Substitutions in a nanobody designed against UPF0200 protein DRJ47_03850

The target is UPF0200 protein DRJ47_03850 from Thermoprotei.

Target sequence: MKRCLLVVLVGLPGAGKSIIGEVAQERGYVRVTMGDVIREELSRRGLDLTRENMLRLARELRKTFGNDIVARLTVKKIEKMFSMISDNVLKLLIDGVRSPREYEYFKNFASKAPSAKTIILAVHASPKTRFKRLVERGRVDDPHTWEEFCERDKEELGFGIGEVIALADYMIINERKSIEDLKREANELFELIEGEYFEDTG

Starting nanobody, numbered sequentially along the chain: EVQLVESGGGLVQPGGSLRLSCAASGYTRGIFATGWYRQAPGKGREFVAAIIRGGSTEYADSVKGRFTISRDNSKNTVYLQMNSLRAEDTAVYYCAASGNIFGSWEYWGQGTQVTVSS

Computed backbone of the complex, before any changes:
Amino acid sequence: MKRCLLVVLVGLPGAGKSIIGEVAQERGYVRVTMGDVIREELSRRGLDLTRENMLRLARELRKTFGNDIVARLTVKKIEKMFSMISDNVLKLLIDGVRSPREYEYFKNFASKAPSAKTIILAVHASPKTRFKRLVERGRVDDPHTWEEFCERDKEELGFGIGEVIALADYMIINERKSIEDLKREANELFELIEGEYFEDTG
Amino acid sequence: EVQLVESGGGLVQPGGSLRLSCAASGYTRGIFATGWYRQAPGKGREFVAAIIRGGSTEYADSVKGRFTISRDNSKNTVYLQMNSLRAEDTAVYYCAASGNIFGSWEYWGQGTQVTVSS
Repeated sequence: MKRCLLVVLVGLPGAGKSIIGEVAQERGYVRVTMGDVIREELSRRGLDLTRENMLRLARELRKTFGNDIVARLTVKKIEKMFSMISDNVLKLLIDGVRSPREYEYFKNFASKAPSAKTIILAVHASPKTRFKRLVERGRVDDPHTWEEFCERDKEELGFGIGEVIALADYMIINERKSIEDLKREANELFELIEGEYFEDTG
Repeated sequence: EVQLVESGGGLVQPGGSLRLSCAASGYTRGIFATGWYRQAPGKGREFVAAIIRGGSTEYADSVKGRFTISRDNSKNTVYLQMNSLRAEDTAVYYCAASGNIFGSWEYWGQGTQVTVSS
């Protein structure tokens, strides 16, 4: 009997999700990144994987098939992969959920699958800390001014991510901590989550 | 972090065989797929073969029937058995791995040269 644990990782930009994702990967989680649905579709169409093409296609799909299309396609991919693998236990780290409606698709998948469970894990840091991290990272798409950062946060909150964060089953505060301490805390939390899951389904 | 180390490349005559190895270390338990790409001089990187968790395999049309990808789970090593080699198989062969179900290929080895010549 196959068992599936879905950990939905949420946090505003700059909160530190990447470090938590590394810990999960070390523990055998396979990543599911919602933006990769768009990359896969661009590749299928023979289009370059540029940020411009990503944004354009995402908008086109949402206009044509509804705002939840990316979540629906992601769950469809999970269902396909779950049927193809021979592993008795599949642990998934879900990245890119921005709204309660998107989360419901993963929750609905888990409610229909025998021995499946979803957990929301939130990563939080103060706006000042997140802004500083994004400026230091300095990617082309990252905000470079406080005003750009605040607009980015308003946009993310407008999608509904704040509700998903507030309703998380677990939360890690990534503030005034070393990377080493953060990884240790994340490991302890994954052990707790996995222990509860395997006890409940055993 | 995952590190990939290729070995087994070399010089071989047409019709010959080579076996490439890709040893993975680091956080390997999260790897979903491992595969091989190749790049001939002056050309882009080309997909060769892949194996996913559970053992399913995929091959480029140009290598089907000649190349076989396999995995030894006990050694965290993926192999590419290359038979009936042709001059056009000459390339740098790269091992790649993905921890994402969409095949993101975020981890790459340094490459190993395969040269097929008379």

All structures and effects described here come from computational prediction, and no binding has been measured.

Variant 1. The substitution S104G, in CDR3, has an unfavorable predicted effect on binding compared with the parent, the best design so far. The serine only grazes target R31 and D36, yet with glycine the binder cannot be placed reliably. Such faint contacts hardly explain the loss, though glycine may make the loop too flexible. The starting design remains the parent.

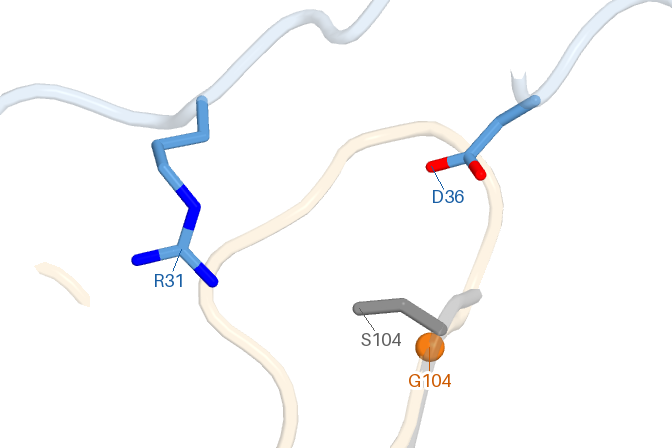
S104G beside target R31 and D36, with the old side chain in gray, the new residue in orange and the target's residues in blue. Dashes in these pictures mark polar contacts in a single prediction; the text goes by what most predictions agree on, which may be fewer bonds.

Variant 2. Carrying G30A in CDR1, the nanobody is predicted to bind about as well as the parent. The glycine forms a main-chain hydrogen bond with target Q25, whereas alanine rests against that residue. Elsewhere, binder E106 loses its salt bridge to target R31, and binder Y107 its hydrogen bond to Q25. These polar links appear dispensable or offset by the new packing. The alanine is not kept.

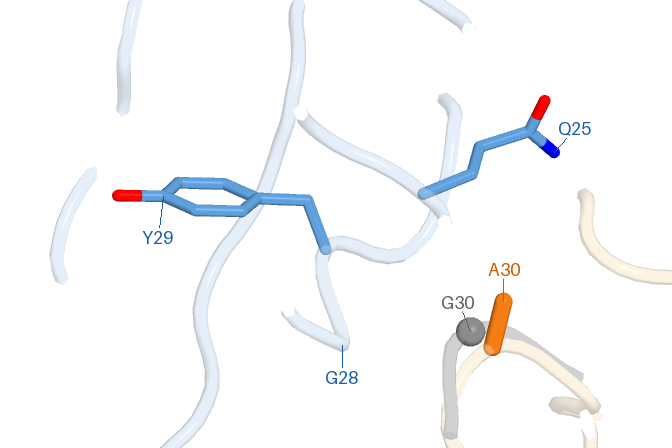
G30A with target Q25, G28 and Y29.

Variant 3. Under R53Y, in CDR2, the interface is expected to become much weaker. The arginine lies against D87 in a target loop and forms a salt bridge with it. Tyrosine has no positive charge and puts a rigid ring in place of a flexible chain, so it probably suits this acidic site poorly. No dependable binding arrangement emerges, and R53 stays.

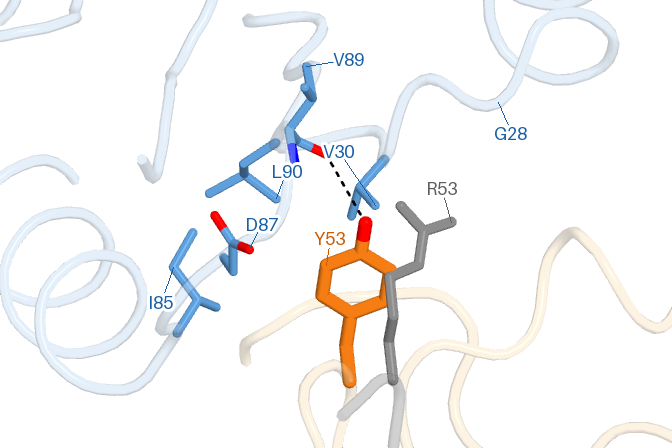
R53Y with target D87 and nearby V30, I85 and L90.

Variant 4. Following F102L, in CDR3, the binder is predicted to hold the target less tightly. The phenylalanine ring contacts target D36, V37, T74 and K77, while the leucine variant's position on the target is uncertain. Since leucine is also hydrophobic, the site seems to need the breadth of the ring as well as its nonpolar character. F102 is retained.

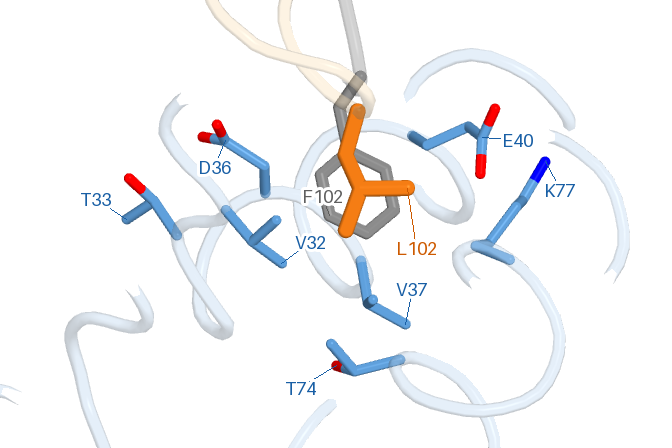
F102L with target D36, V37, E40, T74 and K77.

Variant 5. Relative to the parent, S104R makes the nanobody a better predicted binder. Where serine scarcely reaches the target, arginine extends to form a salt bridge with D36 on a target helix. It also approaches the positively charged target R39, but the attraction apparently outweighs that repulsion. This variant becomes the parent.

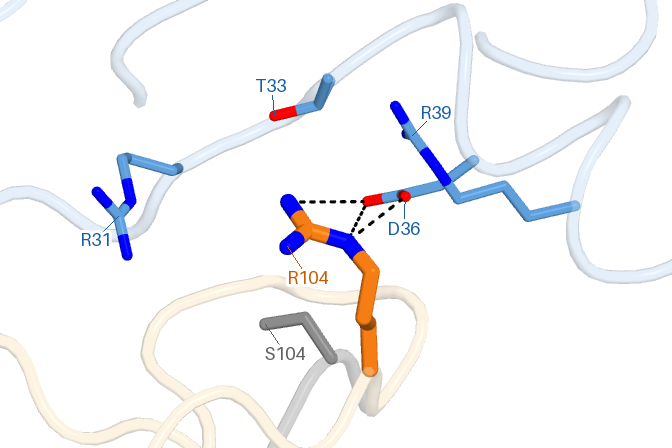
S104R with target R31, T33, D36 and R39.

Variant 6. G30A, now combined with R104, has essentially no predicted effect on binding. Alanine again trades the main-chain hydrogen bond to target Q25 for packing against it. The position seems to have room for a methyl group but to gain nothing from it, and the glycine stays.

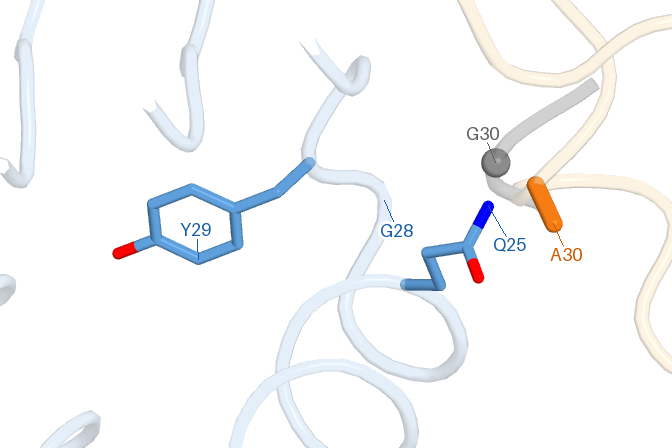
G30A in the R104 background, with target Q25, G28 and Y29.

Variant 7. Carrying S56H in CDR2, the nanobody probably binds no differently from the parent, according to the prediction. Serine just brushes target M84, and the larger histidine ring settles against it. A ring is a reasonable partner for methionine, but this added contact brings no evident benefit. The parent is unchanged.

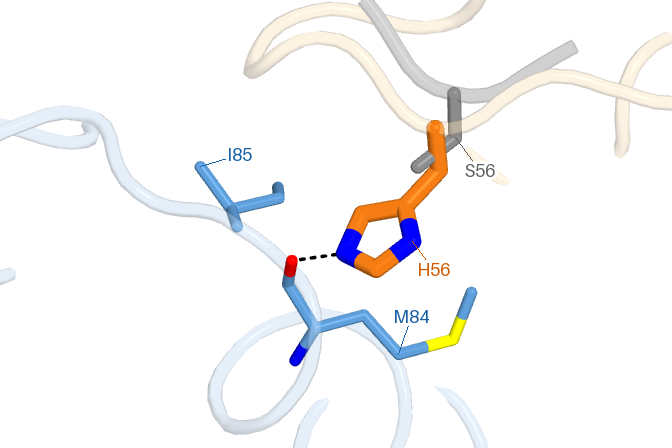
S56H with target M84 and I85.

Variant 8. Under G103I, in CDR3, the modelled interface becomes stronger. Neither glycine nor isoleucine makes a persistent contact with the target here, and binder I101 even loses its contact with target K77, so the contacts do not explain the gain. One possibility is that the branched side chain restricts the loop to a shape suited to binding. The variant, with I103 and R104, becomes the parent.

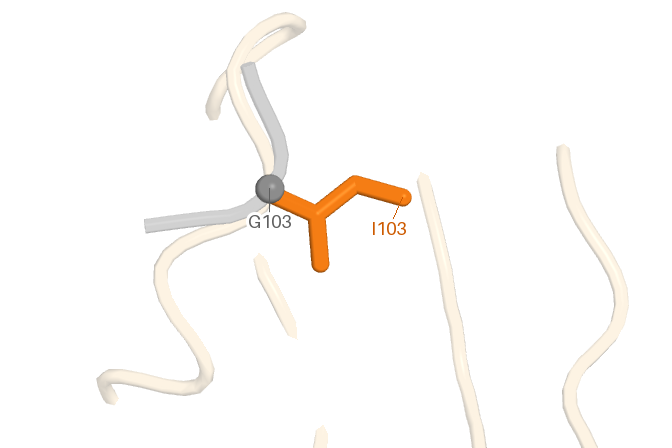
G103I, with no target residue near enough to be shown.

Variant 9. Following S98D and R104L, both in CDR3, the binder is expected to hold the target far less tightly. In the parent, S98 has no lasting target contact, while R104 lies against target D36 and pairs with its charge. Leucine cannot form that salt bridge, and aspartate adds negative charge to a loop that binds an acidic patch. No reliable complex is obtained, and the two effects cannot be separated. Neither substitution is kept.

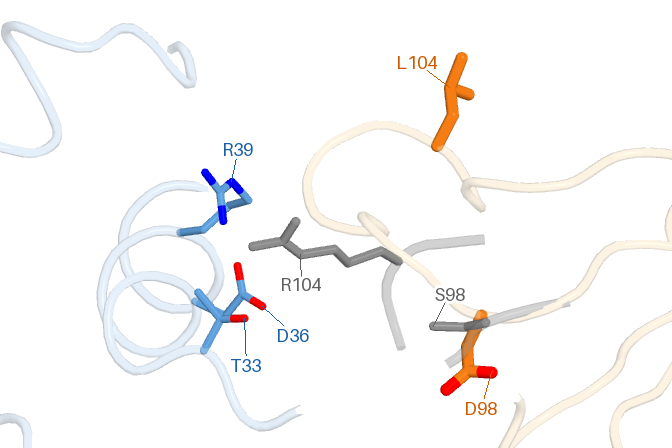
R104L and S98D, with the variant laid onto the parent's pose near target T33, D36 and R39.

Variant 10. Relative to the parent, R29V in CDR1 together with I52L in CDR2 makes a much poorer predicted binder. Binder R29 sits near the like-charged target K91, and binder I52 lightly touches target M81 and M84. Removing a repulsion and exchanging one hydrophobic isomer for another look harmless, yet the variant has no well-defined placement. The contacts do not account for this, although either substitution could alter the shape of its loop. Both are discarded.

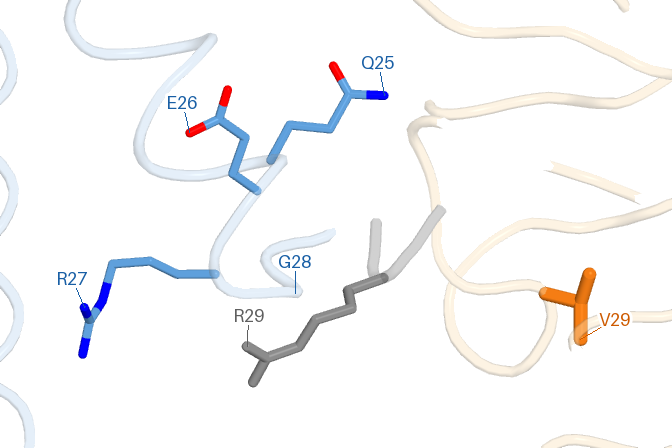
R29V, with the variant laid onto the parent's pose near target Q25, E26, R27 and G28.

Variant 11. For G30A in CDR1 with F102D in CDR3, the predicted effect on binding is strongly unfavorable. Alanine meets target Q25 as before. Aspartate gains a salt bridge to target K77, but gives up the ring's contacts with V37, E40 and T74 and brings negative charge close to D36 and E40. Binder Y27 also loses contact with target E22 and Q25, and binder N100 loses its hydrogen bond to D36. Because G30A alone is neutral in earlier parents, F102D is the likely cause, consistent with the need for a broad ring inferred from F102L. The parent stands.

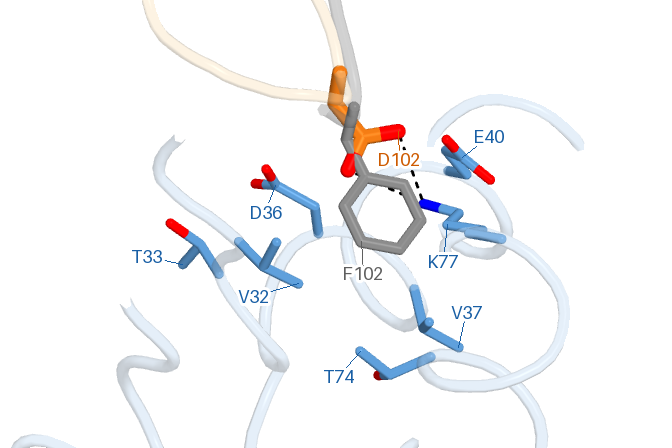
F102D with target D36, V37, E40, T74 and K77.

Variant 12. Carrying F32T in CDR1, the nanobody is predicted to be a far weaker binder than the parent. Threonine still touches target V30 and M81, but being small and partly polar, it probably covers this hydrophobic patch less well. The surroundings also shift: binder G30 loses its main-chain bond to Q25, binder Y27 leaves E22, and binder R53 packs against I85 instead of D87. A regained contact between binder I101 and target K77 does not appear to compensate. F32 is retained.

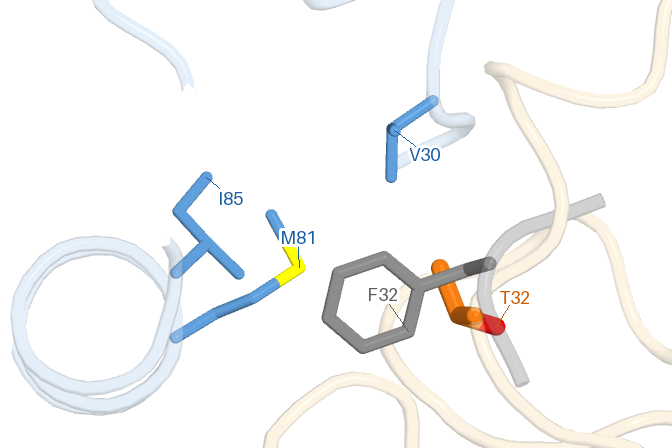
F32T with target V30, M81 and I85.

Variant 13. Under Y27L in CDR1 and S56H in CDR2, the interface is expected to become stronger. Leucine keeps the tyrosine's contacts with E22, Q25 and E26 on a target helix, and its backbone adds a hydrogen bond to Q25. Histidine again rests on target M84. Binder R29, F32 and I103 gain contacts with target E26, I85 and M81, respectively, suggesting a closer overall fit. S56H alone is neutral in an earlier parent, which points to Y27L or to the combination, but Y27L is not tested alone. Both substitutions pass into the new parent.

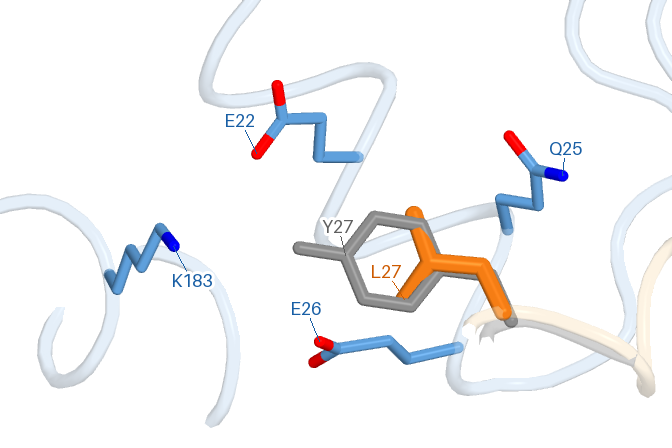
Y27L with target E22, Q25, E26 and K183.

Variant 14. Following R29D in CDR1 and I52V in CDR2, the binder is predicted to hold the target much less tightly. Binder R29 lies against target E26, whereas aspartate, which shares the glutamate's charge, only skims Q25, E26 and G28. Binder I52 contacts target M84 and I85, but the shorter valine makes no sustained contact. Binder I103 also loses touch with target M81. Charge reversal and lost hydrophobic packing are both plausible causes, and neither is isolated. The parent is kept.

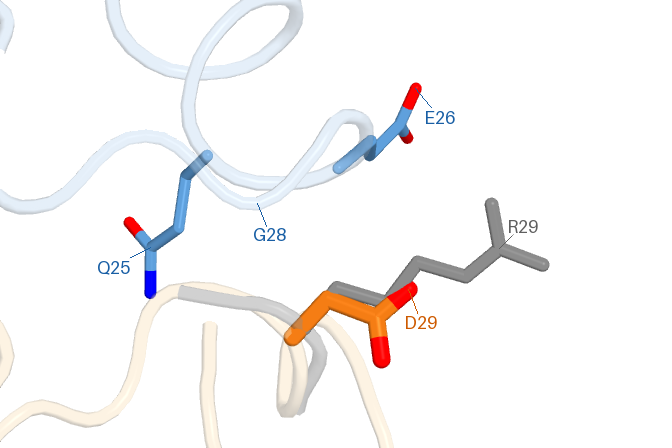
R29D with target Q25, E26 and G28.

Variant 15. Relative to the parent, R53N in CDR2 makes a far poorer predicted binder. The arginine rests against target D87, though without a salt bridge in this parent. With asparagine the nanobody docks differently, and N53 meets target Q25 and R31, hydrogen bonding to the R31 backbone. Taken with R53Y, this suggests that a long, positively charged side chain helps to orient the binder. R53 stays.

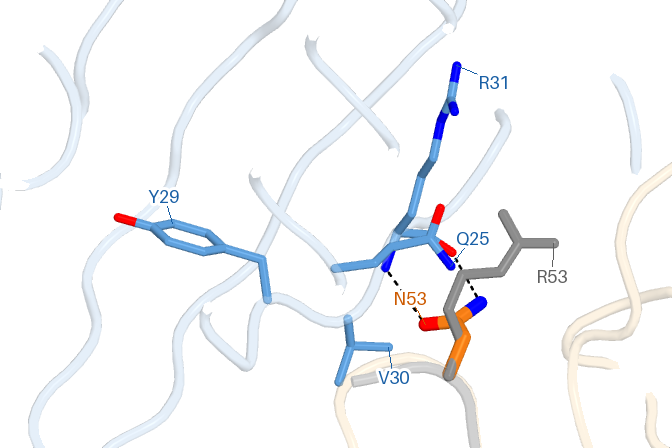
R53N with target Q25, Y29, V30 and R31, the parent being laid onto the new pose.

The best design is variant 13, which carries Y27L, S56H, G103I and S104R. It is predicted to bind far better than the starting nanobody, although its modelled interface is only moderately certain.

Final sequence: EVQLVESGGGLVQPGGSLRLSCAASGLTRGIFATGWYRQAPGKGREFVAAIIRGGHTEYADSVKGRFTISRDNSKNTVYLQMNSLRAEDTAVYYCAASGNIFIRWEYWGQGTQVTVSS

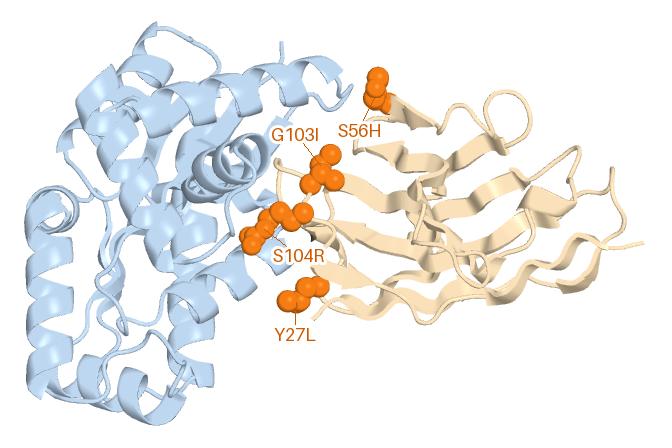
The final complex, with the target in pale blue, the binder in pale orange and the side chains that differ from the start as orange spheres.

The predictions favor a binder whose CDR3 lies along the target's strand, with main-chain hydrogen bonds from G99 and I101 to target R31 and a hydrogen bond from N100 to target T33. Around this anchor they favor hydrophobic side chains: an aromatic ring at 102 against target D36, V37, E40 and K77, another at 32 over V30, M81 and I85, and isoleucine at 101 against V32, I78 and M81. Isoleucine is also preferred to glycine at 103, possibly for loop shape.

Arginine is favored at 104, facing target D36, and at 53, facing target D87. Leucine at 27 suits the helix bearing E22, Q25 and E26, at least alongside histidine at 56, while position 30 accepts glycine or alanine. Binder R29 and I52 are best left in place, although they are only tested together. The changes to avoid, on these predictions, are shrinking either phenylalanine, replacing the arginine at 53 or 104, and placing negative charge near the target's acidic residues.